The target was the bacterial RNA-binding protein KhpA, with the sequence: MREFLEFVVRQLVDSPDEAIITEIPSGKTIIFRLQLRQSDIGRVIGRNGQTIQAIRALLSSSASRHGQRAALEIVE

The starting binder was a nanobody (VHH), with the sequence: QVQLVETGGGLVQPGGSLRLSCTASGFLLRYYGMNWVRQAPGKGLEWLSGIEAFNGNTYYVDSVKGRFTISRDNAKNTLYLQMNSLQPDDTAVYFCARSLDDYPGPLDGLDYWGQGTQVTVSS

In silico complex, binder last:
């Protein structure tokens, strides 16, 4: 899950070296906190939120195969 | 940090109305499923209503459907619950809570909670 999120985020943003992913386990849930350069937030969100919703859907599907949940938090 | 603050609770007579507000800080409401949950005295948590991230689709338990309306104002980063036709068994502490993903609920998928606001329905 983390490697997938890193790969996708690095492809979407202009400043991949400023993209920080923090993984926070909480029981059966893994919370990914994504810190980005402010100008890159929109690139991960996408038009009408379509990009971030797709990322969340893929993280959720991957987590559920292992009896887990995944959450994605954008830090602004 | 992430914070949710509920307001608008109080004492109301049966049949009355209240509007609860929940102001978020540290995140944008439109990015997450958002929820209203209540806890009556001596009872467990009861999920009431939720709203999806972005598209704003709404969901309700049957016991409040038609009486309660969830909404949000993204410009004010505020979630609302309009409660009409209140009855004594609606007496509870009402919480605003954030989902871990785009969809509201379930209770074990809520990561940040407000402090709650008391609603009392009594003559």
């Amino acid at each position: 899950m983390r490697e997938f999120l890193e790969f996708v985020v690095r492809q979407l943003v202009d400043s991949p070296d400023e993209a920080i992913i923090t993984e926070i386990p909480s029981g059966k849930t893994i919370i990914f906190r994504l810190q980005l350069r402010q100008s890159d937030i929109g690139r991960v969100i996408g038009r009408n939120g379509q990009t971030i919703q797709a990322i969340r859907a893929l993280l959720s599907s991957s987590a559920s195969r292992h009896g887990q949940r995944a959450a994605l938090e954008i830090v602004e | 940090q992430v914070q949710l603050v509920e307001t608008g609770g109080g004492l109301v007579q049966p049949g009355g109305s209240l509007r609860l507000s929940c102001t978020a800080s540290g995140f944008l409401l439109r990015y997450y499923g958002m929820n209203w949950v209540r806890q009556a005295p001596g009872k467990g948590l009861e999920w009431l209503s939720g709203i999806e991230a972005f598209n704003g689709n709404t969901y309700y338990v049957d016991s409040v459907k038609g009486r309660f309306t969830i909404s949000r104002d993204n410009a004010k980063n505020t979630l609302y619950l309009q409660m009409n036709s209140l009855q004594p068994d609606d007496t509870a502490v009402y919480f605003c809570a954030r989902s871990l993903d785009d969809y509201p609920g379930p209770l074990d998928g809520l990561d940040y909670w407000g402090q709650g606001t008391q609603v009392t329905v009594s003559s």

The site on KhpA spanned helices (Ile41, Ile45, Ile52, Gln53 and Arg56), strands (Thr29, Ile31, Arg33 and Arg69 to Ile74) and loops (Asn48, Gly49 and Glu76), mixing hydrophobic side chains with charges of both signs. Residues were numbered sequentially along each chain, not by an antibody scheme. All structures and effects were computed, and none was measured experimentally.

The first round swapped Phe54 in the binder's CDR2 for tyrosine (Phe54Tyr). The starting design could not be placed reliably on KhpA, so none of its residues had assignable contacts. Predicted binding was reduced. The variant's position was also uncertain, leaving the cost of the added hydroxyl unexplained.

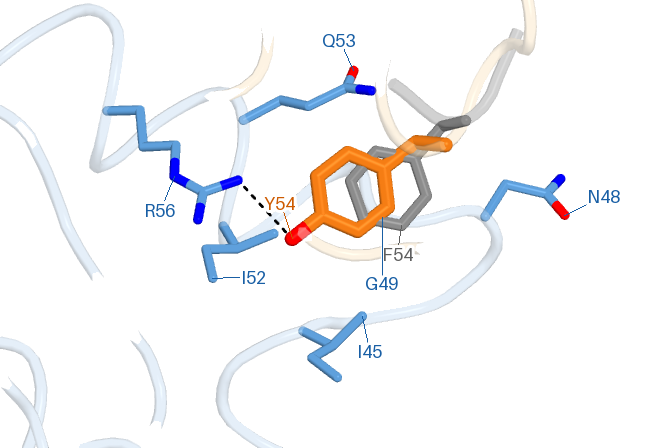
Phe54Tyr, with the old side chain in gray, the new one in orange and target residues Ile45, Asn48, Gly49, Ile52, Gln53 and Arg56 in blue. In every panel, a dashed line is a polar contact in that particular model; the text counts only contacts that most of the models share.

In the second round, Phe54Ile replaced the same ring with a branched aliphatic side chain. The modelled interaction was weaker than that of the starting design. No dependable contacts emerged, but hydrophobicity alone seemed insufficient to replace phenylalanine.

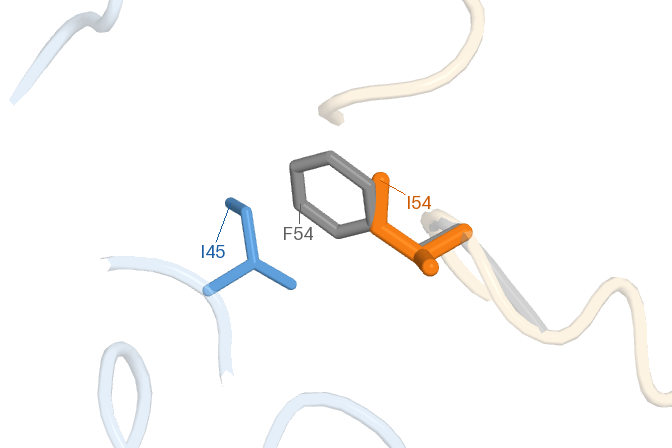
Phe54Ile and target Ile45, with the old binder laid onto the new pose.

The third round combined Leu28Tyr in CDR1 with Asp108Tyr in CDR3, adding two aromatic rings and removing a negative charge. The predicted effect was negative. The complex remained ill-defined, and the loss could not be assigned to either swap alone.

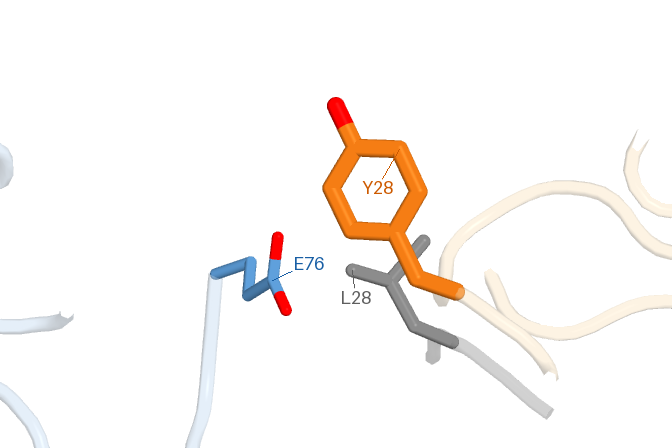
Leu28Tyr, shown with target Glu76.

The fourth round paired Tyr31Phe, which removed a hydroxyl from CDR1, with Pro106Tyr in CDR3. Together they reduced predicted binding. There was no reliable interface to show whether the missing hydroxyl or the altered CDR3 mattered more.

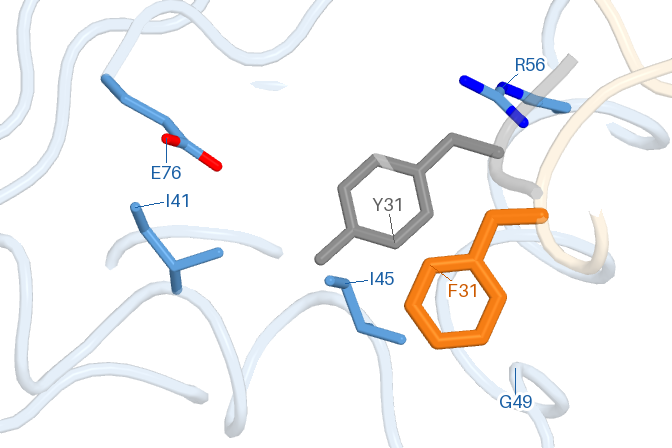
Tyr31Phe with target Ile41, Ile45, Gly49, Arg56 and Glu76.

In the fifth round, Tyr32Arg exchanged an aromatic CDR1 residue for a flexible, positively charged one. This swap was expected to reduce affinity, and the starting sequence remained the best design so far. No partner could be established for the arginine, despite the glutamates in the site.

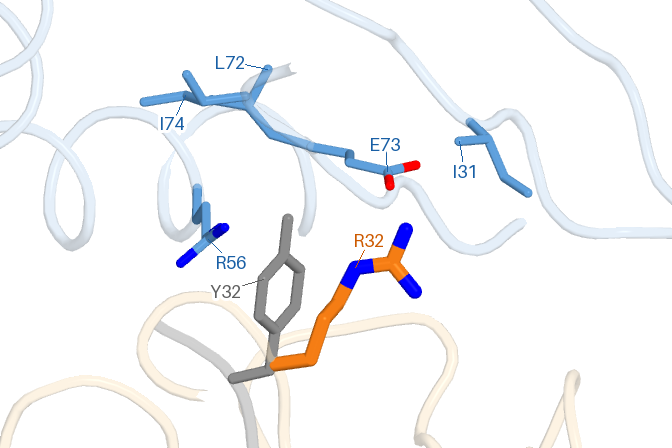
Tyr32Arg with target Ile31, Arg56, Leu72, Glu73 and Ile74.

The sixth round placed a polar ring in CDR1 through Leu28His. Predicted binding was essentially unchanged, and the swap was not kept. The binder still lacked a settled position, and the result suggested that the leucine contributed little that histidine could not.

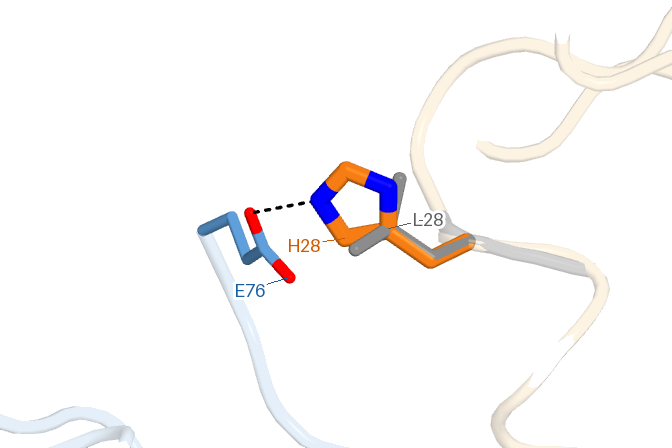
Leu28His, shown with target Glu76.

Tyr31Arg, in the seventh round, put a positive charge in place of a CDR1 phenol. The modelled interaction got weaker. Loss of the ring or repulsion from the site's arginines might have been responsible, but the model was too uncertain to tell.

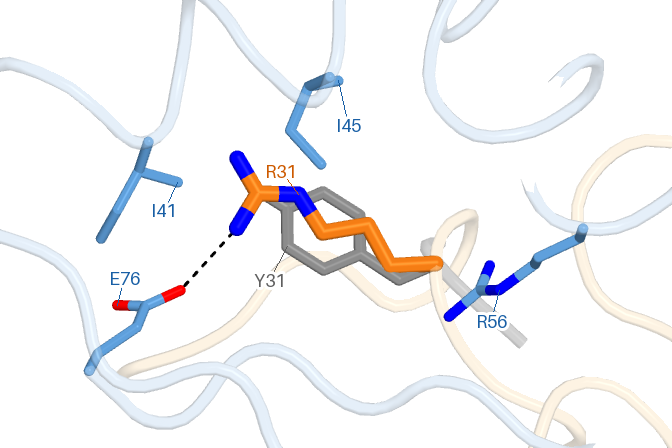
Tyr31Arg with target Ile41, Ile45, Arg56 and Glu76.

The eighth round tested Leu28Phe, which enlarged the side chain while keeping it nonpolar. It made no appreciable difference to predicted binding, and leucine was retained. As with histidine, a ring here produced no well-defined complex.

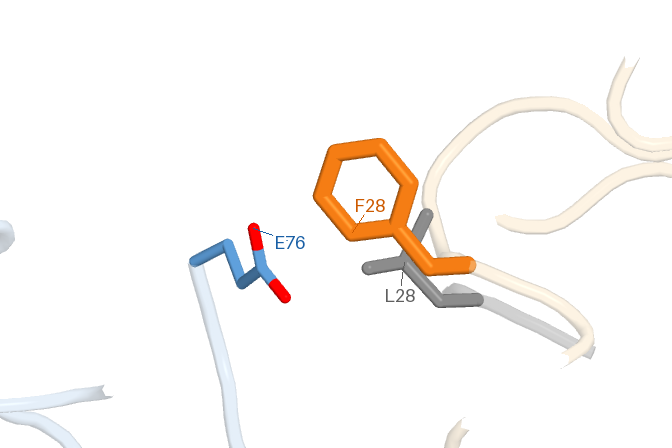
Leu28Phe, shown with target Glu76.

In the ninth round, Tyr32Asn introduced a short amide into CDR1. Predicted binding was weaker than for the starting design. Contacts again could not be assigned, although the losses with both arginine and asparagine suggested that polar groups could not stand in for the tyrosine.

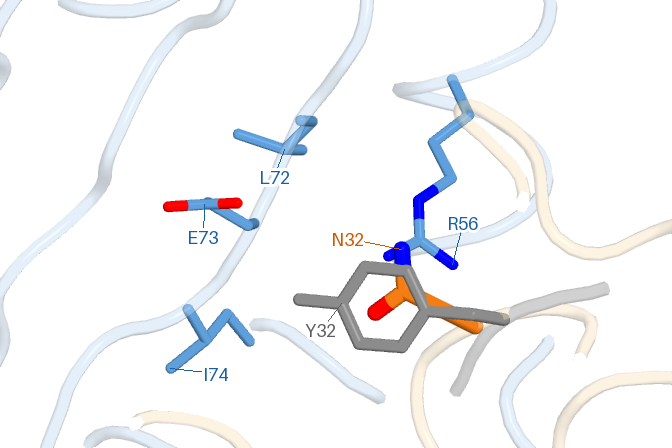
Tyr32Asn with target Arg56, Leu72, Glu73 and Ile74.

The tenth round returned to CDR2 with Phe54Ser, trading the ring for a small polar side chain. Its predicted effect was negative. With no trustworthy structure, the loss of nonpolar surface was only a plausible cause.

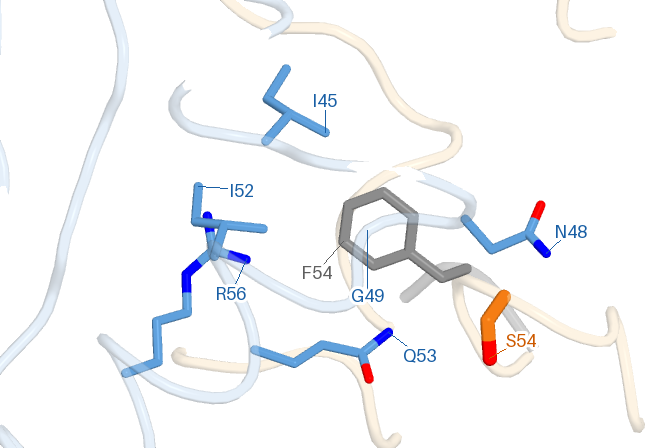
Phe54Ser with target Ile45, Asn48, Gly49, Ile52, Gln53 and Arg56.

Phe54Asp put a carboxylate at that position in the eleventh round. Predicted binding was reduced, and the binder's placement stayed unresolved. Since tyrosine, isoleucine, serine and aspartate all fell short, the position appeared to prefer a wholly nonpolar aromatic ring.

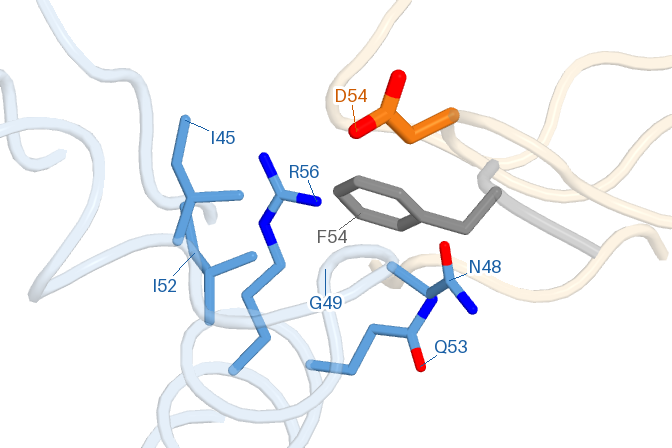
Phe54Asp with target Ile45, Asn48, Gly49, Ile52, Gln53 and Arg56.

The twelfth round applied Pro106Tyr alone to the starting design. The modelled interaction weakened, so this swap could have accounted for the loss when it was paired with Tyr31Phe. No contacts explained the result, but proline restricts the backbone and may have supported a useful CDR3 conformation.

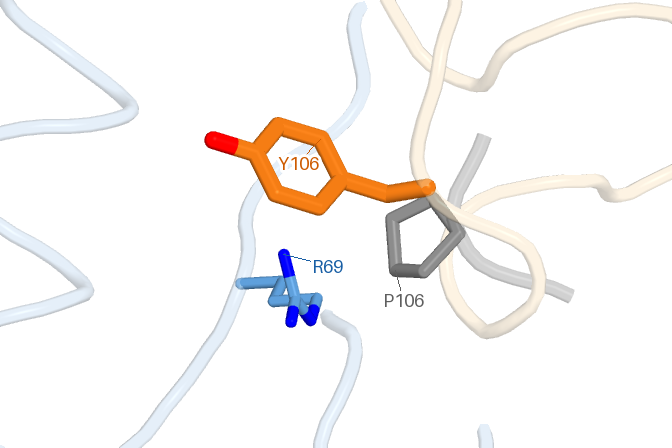
Pro106Tyr, shown with target Arg69.

In the thirteenth round, Leu28Thr replaced the CDR1 leucine, whose contacts were unknown, with a smaller residue bearing a hydroxyl. Predicted binding was greatly improved, and this variant became the best design so far. The binder now had a well-defined position, with Thr28 hydrogen-bonding to target Glu76 through both backbone and side chain. A hydroxyl close to the main chain probably let the two engage the glutamate together, an arrangement that leucine and the ring-bearing side chains could not offer.

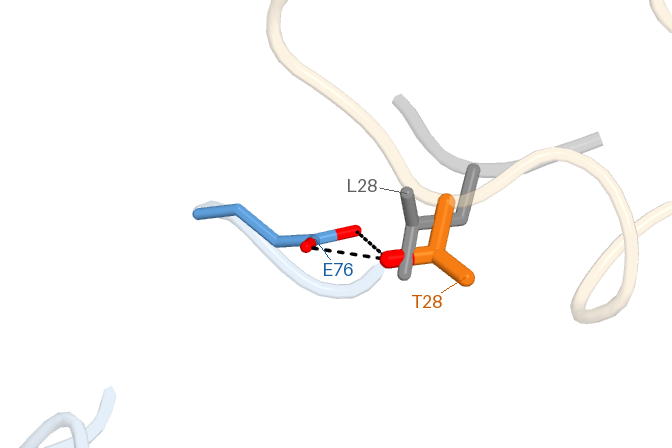
Leu28Thr, shown with target Glu76.

The fourteenth round added Leu100Lys to the Thr28 design. This CDR3 leucine had rested against Ile31, Ala71 and Glu73 on the target's strands. The modelled interaction became much weaker, and the swap was discarded. The binder could no longer be placed with confidence. Although lysine might have paired with Glu73, the cost of burying a charge beside Ile31 and Ala71 probably outweighed any attraction.

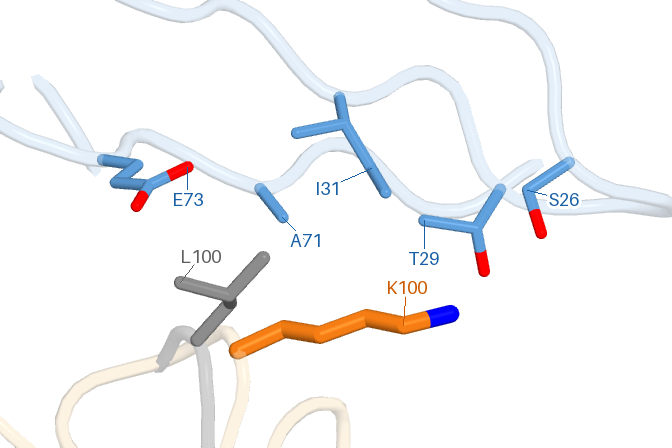
Leu100Lys with target Ser26, Thr29, Ile31, Ala71 and Glu73, the variant laid onto the earlier design's pose.

The fifteenth round combined Leu100Ile with Asp101Ser, again in the Thr28 design. Leu100 lay on the strands as before, while Asp101 only grazed target Arg56. The pair was expected to enhance affinity, and both swaps were carried forward. Ile100 packed against target Arg69 and Ala71, whereas Ser101 had no persistent partner on KhpA. Isoleucine preserved the nonpolar character that lysine had lacked, and the aspartate may have been giving little in return for its charge, but neither swap could be credited separately.

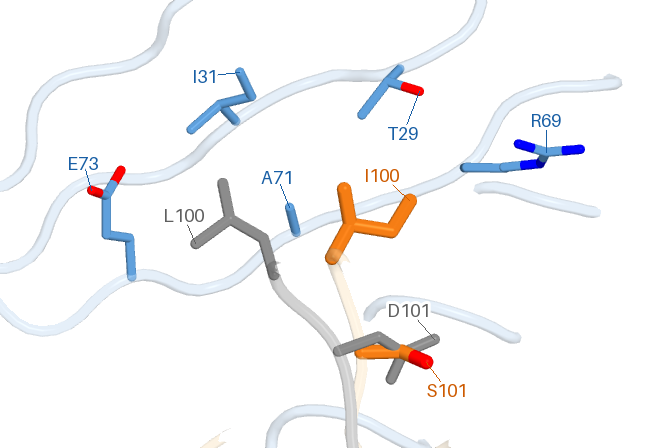
Leu100Ile and Asp101Ser with target Thr29, Ile31, Arg69, Ala71 and Glu73.

In the sixteenth round, Asp111Leu replaced a CDR3 aspartate that had made no lasting contact with the target. Predicted binding was stronger than for the best design so far, and the swap was kept. Leu111 packed against target Ile31. Elsewhere, binder Tyr32 gained packing with target Arg56, and binder Tyr112 gained hydrogen bonds to target Arg33 and Glu73. The leucine probably extended the hydrophobic contact with the strands, and removing the charge may have helped neighbouring residues settle.

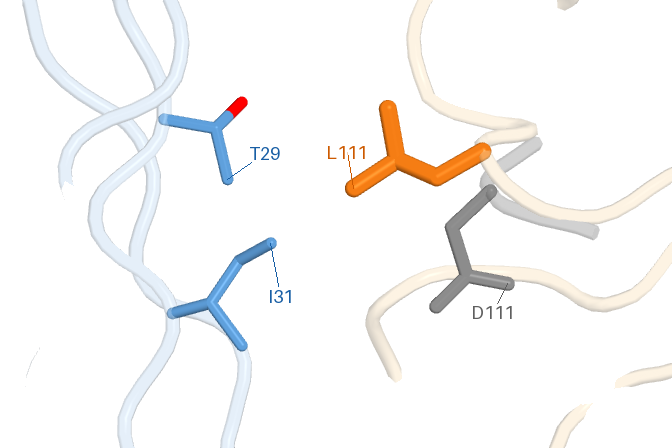
Asp111Leu, shown with target Thr29 and Ile31.

The best design overall carried Leu28Thr, Leu100Ile, Asp101Ser and Asp111Leu. Its interface was modelled with confidence, and its predicted binding was far stronger than at the start. Its sequence was: QVQLVETGGGLVQPGGSLRLSCTASGFTLRYYGMNWVRQAPGKGLEWLSGIEAFNGNTYYVDSVKGRFTISRDNAKNTLYLQMNSLQPDDTAVYFCARSISDYPGPLDGLLYWGQGTQVTVSS

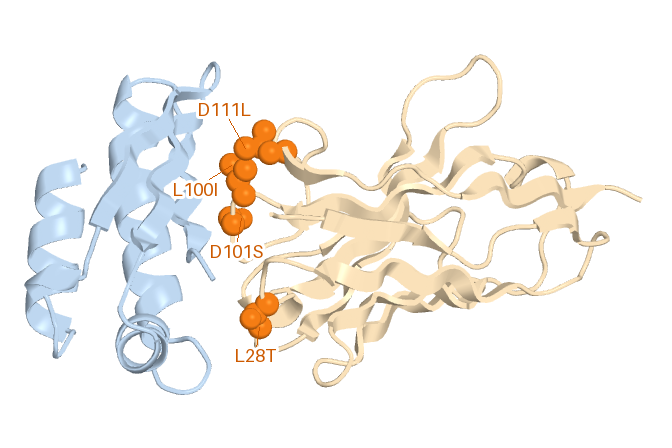
The whole final complex, with the target in pale blue, the binder in pale orange and the side chains that differ from the start as orange spheres.

Taken together, the predictions favored a binder that met the target's helices with aromatic residues. In the final model, binder Phe54 lay against Ile45, Asn48, Gly49, Ile52 and Gln53 of KhpA. Binder Tyr31 packed against target Ile45 and hydrogen-bonded through its backbone to Arg56, while binder Tyr32 contacted target Arg56 and Glu73 and hydrogen-bonded to the backbone of Ile74. These contacts offered a likely, though retrospective, explanation for the losses when those residues were replaced.

On the strands, the predictions favored aliphatic side chains at binder positions 100 and 111. Complementary polar groups completed the interface: binder Arg98, Asp102 and Asp108 formed salt bridges with target Glu73, Arg56 and Arg69, respectively, and binder Tyr112 supplied hydrogen bonds, although none of these four was swapped alone. The clearest predicted gain came from a small hydroxyl-bearing residue, threonine, at position 28 facing target Glu76, where rings brought no benefit. The predictions disfavored a positive charge at position 100, the exchange of Pro106 for tyrosine, and the replacement of the binder's Tyr31, Tyr32 or Phe54.